The target is an anti-sigma factor antagonist from an unclassified Rivularia.

Target sequence: MQTILESQKFTIVKLQNSITAANAYQIERKITTVLRENSHLNILVDLRQVEFMDSSGLMALMSSCKLAQSLQKRFSLCSVSNSLKIIIELTQLDNVFEIFESEAKYRETL

Starting nanobody binder, numbered sequentially along the chain: QVQLVESGGGLVQAGGSLRLSCAASESIPRLLLAGWFRQAPGPEREFVATITWSKGKAYYRNSVKGRFTISRDNAKNTVYLQMNNMKPEDTAVYYCAAFARGRGSPYELDEYWGQGTQVTVSS

Every structure and binding outcome here is computed, and none is measured.

Round 1. Binder Y59 rests against target N82, S83 and I86, while binder K57 has no steady partner. What does K57->I + Y59->Q do?

Prediction: Modelled binding is about the same, and the starting design stays. Q59 meets the same target residues and I57 only grazes target I86, while binder T52 loses its contact there. This patch seems not to need an aromatic ring.

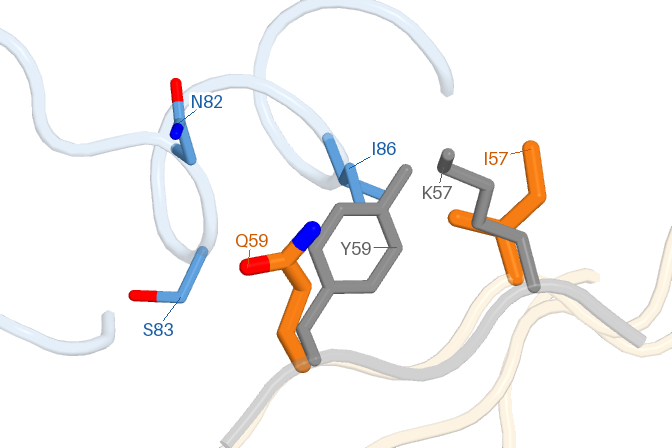
K57->I + Y59->Q beside target N82, S83 and I86, with old side chains gray, new ones orange and target residues blue. Here and below, any dashes link polar atoms that lie close in one sampled model; a bond that most other predictions lack is treated as absent in the text.

Round 2. Binder E108 makes no lasting contact. What if its charge is reversed while Y59, on target N82, S83 and I86, is replaced, in Y59->Q + E108->R?

Prediction: The predicted effect is neutral, and neither edit is kept. Q59 again covers the tyrosine's patch. R108 finds no partner, which may be why its charge matters little.

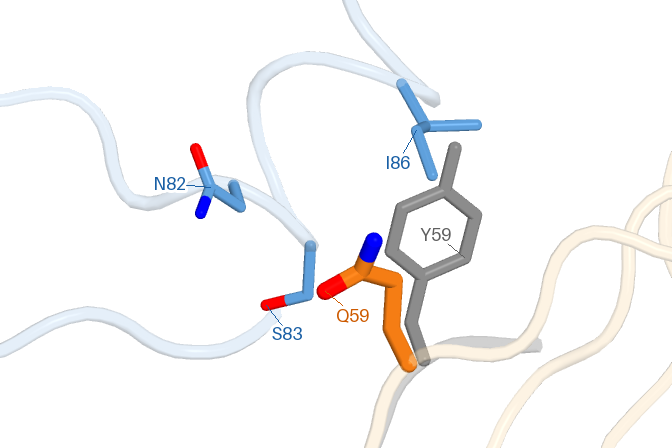
Y59->Q beside target N82, S83 and I86.

Round 3. Binder L33 touches target L90, L109 lies against target S55, I87 and T91, and E111 hydrogen-bonds to target S55. How does L33->M + L109->T + E111->H fare?

Prediction: It is far less likely to bind, by the model, and is dropped. No reliable binding arrangement emerges. Shrinking a hydrophobic side chain and removing a hydrogen-bonding carboxylate are both plausible causes.

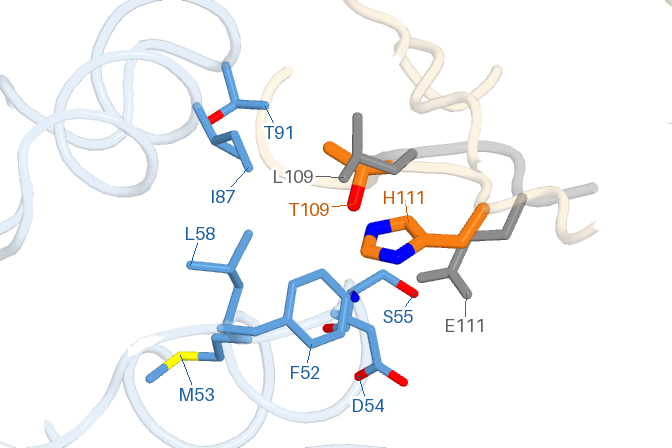
L109->T + E111->H near target D54, S55, L58, I87 and T91.

Round 4. What follows from Y59->R + R101->L + Y107->T? Binder Y59 covers target N82, S83 and I86, R101 hydrogen-bonds to the backbone of target L90, and Y107 contacts target M62, Q92, L93 and V96.

Prediction: The calculation strongly disfavors this set, so the starting design stands. The binder cannot be placed with confidence. Leucine cannot supply arginine's hydrogen bond and threonine covers less surface than tyrosine, so either could contribute.

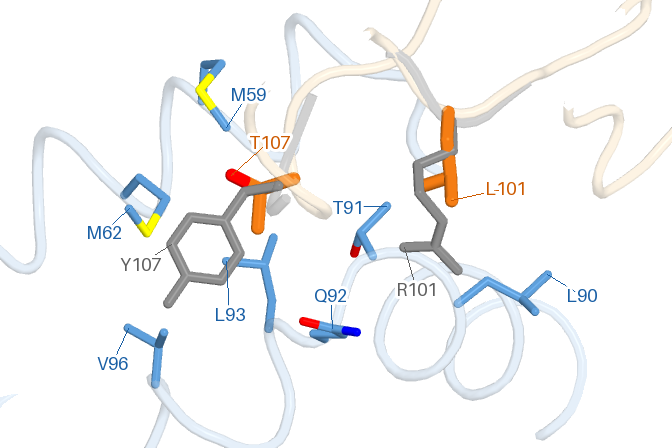
R101->L + Y107->T laid onto the earlier design's pose, near target M62, L90, Q92, L93 and V96.

Round 5. Binder L33 meets target L90, Y59 the patch around target S83, and Y107 target M62, Q92, L93 and V96. What is the effect of L33->M + Y59->Q + Y107->H?

Prediction: Predicted binding is stronger, and this becomes the best design so far. M33 reaches target F52 and I87 as well as L90, and Q59 keeps the old contacts. H107 stays on target M62, Q92 and L93 and adds a hydrogen bond to the backbone of target T91. Binder K57 replaces T52 against target I86. The new bond or the wider hydrophobic contact may explain the gain, but no edit is isolated.

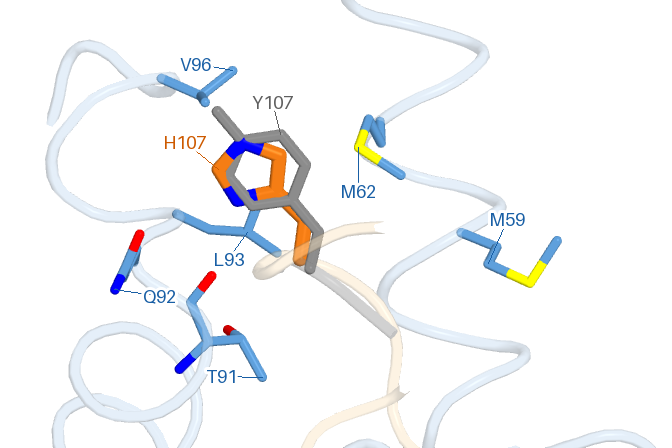
Y107->H among target M62, T91, Q92, L93 and V96.

Round 6. Binder R101 and E111 hydrogen-bond to target L90 and S55 respectively, and L109 sits on target S55, I87 and T91. What comes of R101->K + L109->D + E111->L?

Prediction: The edits are predicted to destabilize the complex greatly and are discarded. The model finds no dependable pose. Aspartate would put a charge on a largely nonpolar patch, and leucine's side chain cannot hydrogen-bond to target S55, both likely costs.

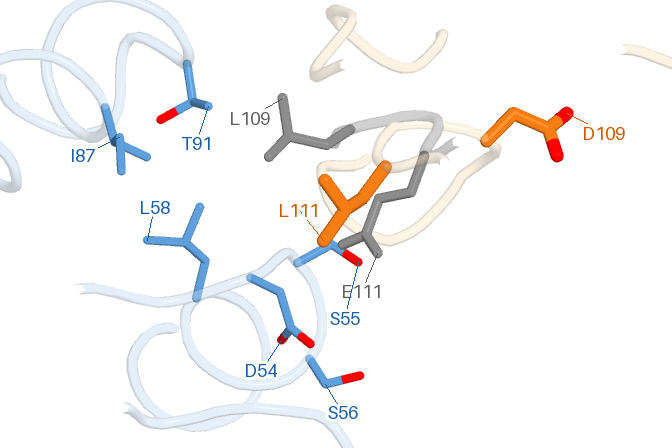
L109->D + E111->L near target D54, S55, L58, I87 and T91.

Round 7. How does M33->L + Q59->Y + H107->S compare with the best design so far? Binder M33 touches target F52, I87 and L90, Q59 lies by target S83, and H107 bonds to target T91 amid M62, Q92 and L93.

Prediction: The predicted effect is negative, so the round 5 design stays. S107 touches only target L93, L33 does not reach target I87, and Y59 keeps the same partners. The other edits restore starting residues, and serine is plausibly too short to replace the ring and its hydrogen bond.

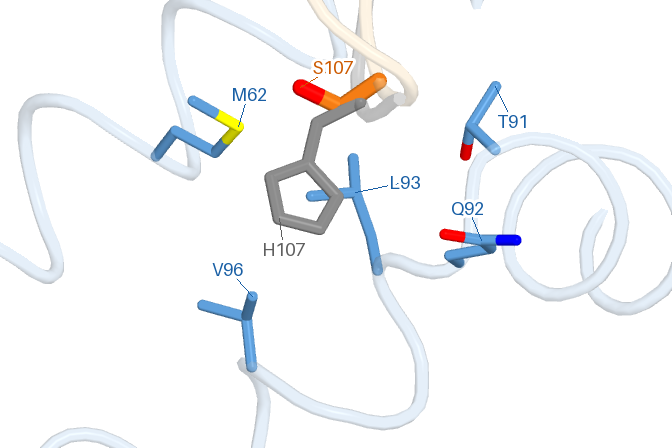
H107->S beside target M62, T91, Q92, L93 and V96.

Round 8. Binder E111 hydrogen-bonds to the side chain and backbone of target S55 while pressing against target D54, another acid. Binder M33 contacts target F52, I87 and L90. What does M33->L + E111->D do?

Prediction: The calculation strongly favors the pair, and both edits are carried forward. L33 holds the methionine's partners. D111 keeps the bonds to target S55 and no longer presses on D54, though the like charges remain close. Binder F99 now meets target D54 and P106 meets target Q92, while H107 leaves target M62. The shorter acid probably fits this site better, although it is not tested alone.

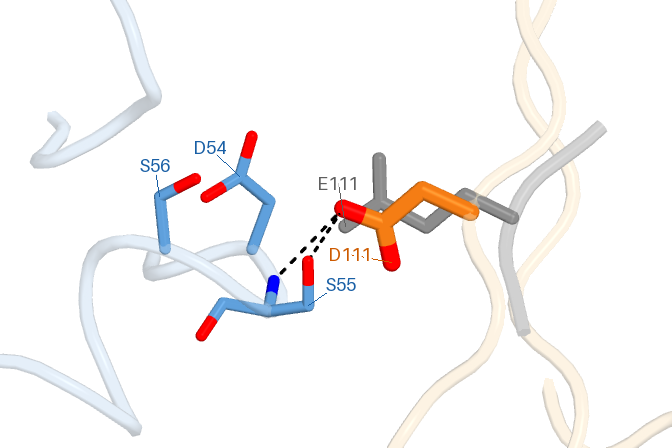
E111->D beside target D54, S55 and S56.

Round 9. Binder K57 touches target I86, H107 bonds to the backbone of target T91, and D111 bonds to target S55. Where does K57->N + H107->F + D111->E lead?

Prediction: Predicted binding is much weaker, and the edits are rejected. N57 loses contact. F107 covers target Q92, L93 and V96 but cannot form histidine's hydrogen bond, and E111 again presses on target D54. The missing bond and the crowding of like charges may both count.

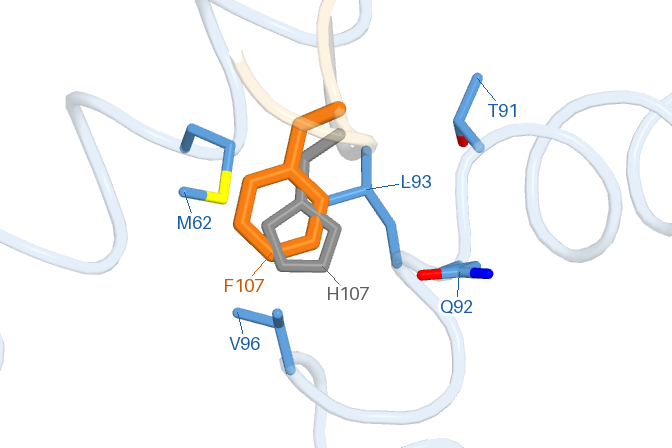
H107->F among target M62, T91, Q92, L93 and V96.

Round 10. Binder L32 leans on target L90, R101 bonds to that residue's backbone, and D111 bonds to target S55. What about L32->I + R101->S + D111->N?

Prediction: By the model, this variant is far less likely to bind, so it is set aside. I32 still touches target L90, but S101 has no steady partner, and N111 lies against target D54 without bonding to S55. Removing the charge repulsion apparently does not make up for the lost hydrogen bonds.

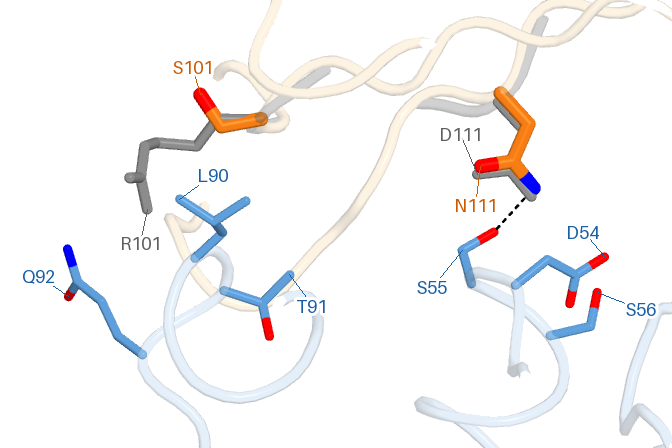
R101->S + D111->N near target D54, S55, L90 and T91.

Round 11. What happens with R101->Y + P106->K + L109->H? Binder R101 bonds to target L90, P106 touches target Q92, and L109 nestles among target S55, L58, I87 and T91.

Prediction: The predicted effect is strongly negative, and nothing is kept. Y101 takes over the leucine's patch and bonds to the backbone of target M53. H109 retains only target S55, K106 has no stable contact, and binder H107 loses its bond to target T91. This suggests a shifted binding loop whose new contacts do not repay the losses.

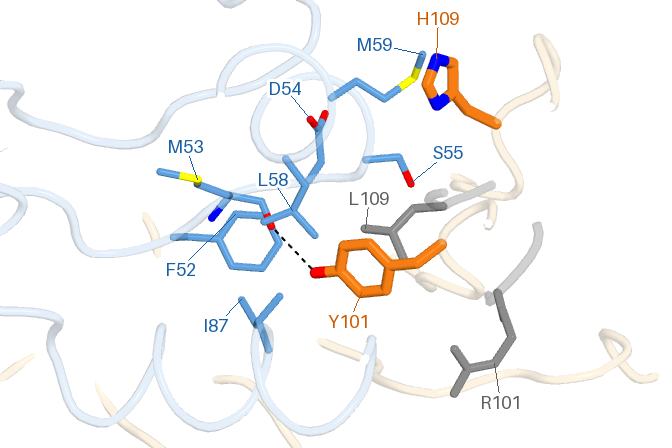
R101->Y + L109->H near target M53, D54, S55, L58 and I87, with the old binder laid onto the new pose.

Round 12. Binder L33 sits among target F52, I87 and L90, and R101 bonds to the backbone of that same L90. How does L33->Y + R101->T fare?

Prediction: It is heavily disfavored by the calculation and is not adopted. Y33 keeps target F52 and I87, but neither new residue holds target L90, and binder L109 slips off target I87. The bulkier ring may disturb the fit, while threonine is probably too short for the backbone bond.

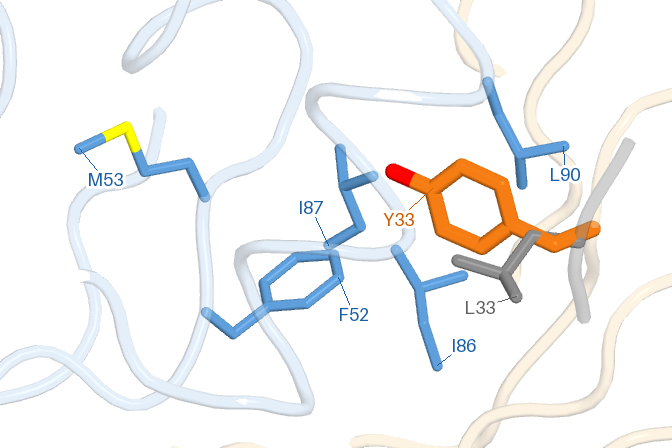
L33->Y beside target F52, I87 and L90.

Round 13. Binder L32 contacts target L90, Q59 covers target N82, S83 and I86, and D111 bonds to target S55. What is the result of L32->I + Q59->Y + D111->E?

Prediction: Modelled binding is far weaker, leaving the round 8 design in place. All three positions keep their partners, but E111 also presses on target D54, and binder L33 loses target F52 and L90. Together with rounds 8 and 9, this points to the longer acid, though I32 may share the blame.

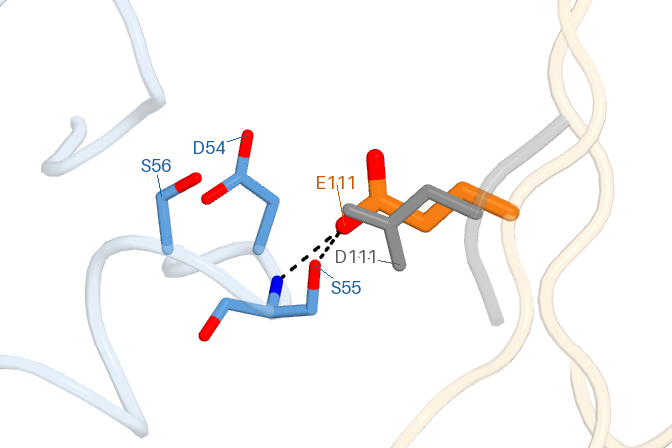
D111->E beside target D54, S55 and S56.

Round 14. With binder R101 bonded to target L90, and L109 against target S55, L58, I87 and T91, what does R101->T + L109->H do?

Prediction: The pair is predicted to destabilize the complex severely and is dropped. No trustworthy pose is available to explain why. Losing arginine's reach while putting a polar ring on a hydrophobic patch is a reasonable guess.

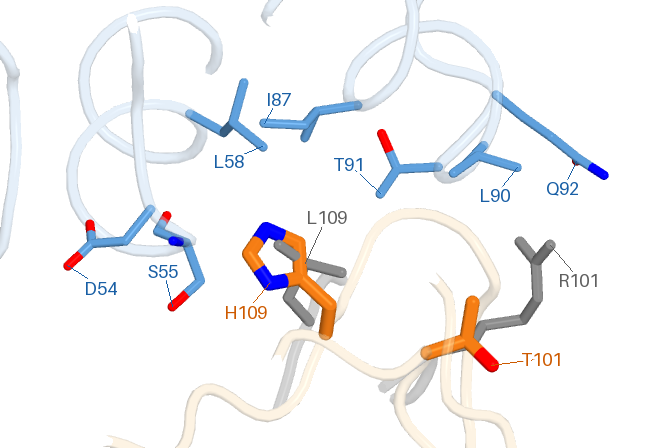
R101->T + L109->H near target S55, L58, I87, L90 and T91.

Round 15. Binder K57 and Q59 both touch target I86, and Q59 also meets target N82 and S83. What follows from K57->P + Q59->M?

Prediction: The variant is about as likely to bind, by the model, and the best design so far is unchanged. P57 and M59 keep the same partners, suggesting that this patch accepts quite different side chains.

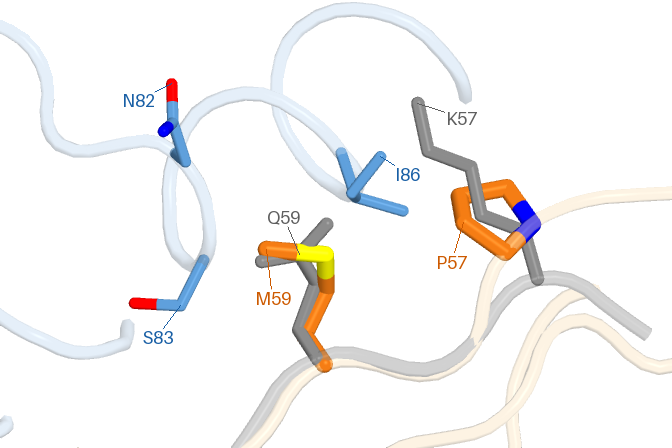
K57->P + Q59->M beside target N82, S83 and I86.

Round 16. Binder L32 rests on target L90, and D111 hydrogen-bonds to target S55. What is the effect of L32->G + D111->Q?

Prediction: Predicted binding is much weaker, and neither edit is kept. G32 only brushes target I86 and L90, and Q111 scarcely reaches target D54 and S55. Binder T50 and Q59 gain hydrogen bonds to target S83, while L33 leaves target F52 and L90. The binder seems to shift once the leucine and the carboxylate are gone.

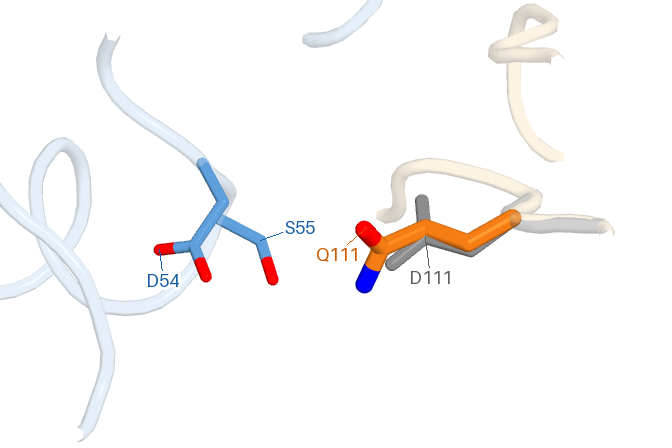
D111->Q beside target D54 and S55, with the old binder laid onto the new pose.

The best design overall comes from round 8. It carries Y59->Q + Y107->H + E111->D, has a confidently modelled interface, and is predicted to bind far more strongly than the start.

Final sequence: QVQLVESGGGLVQAGGSLRLSCAASESIPRLLLAGWFRQAPGPEREFVATITWSKGKAQYRNSVKGRFTISRDNAKNTVYLQMNNMKPEDTAVYYCAAFARGRGSPHELDDYWGQGTQVTVSS

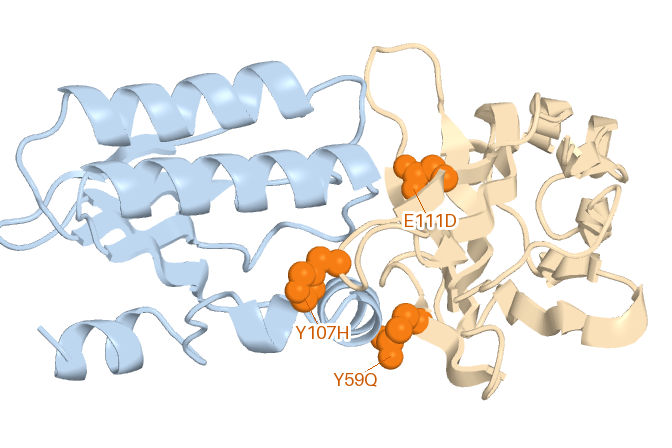
The final complex, with the target pale blue, the binder pale orange and the side chains from Y59->Q + Y107->H + E111->D as orange spheres.

Against this target, the predictions favor hydrophobic contact flanked by hydrogen bonds to the target's backbone. Binder leucines 32, 33 and 109 cover target F52, L58, I87 and L90, supported by binder F37, F47 and F99 around target F52. Methionine also appears acceptable at binder position 33. The favored hydrogen bonds come from the binder's third variable loop, CDR3: a long arginine at 101 for target L90, a histidine at 107 for target T91, and a short acid, aspartate, at 111 for target S55. Binder positions 57, 59 and 108 appear tolerant.

Because the edits come in groups, individual costs are inferred. The calculations disfavor variants that replace binder R101, put a polar or charged residue at 109, remove the hydrogen-bonding ring at 107, lengthen or neutralize D111, or place glycine or isoleucine at 32 or tyrosine at 33.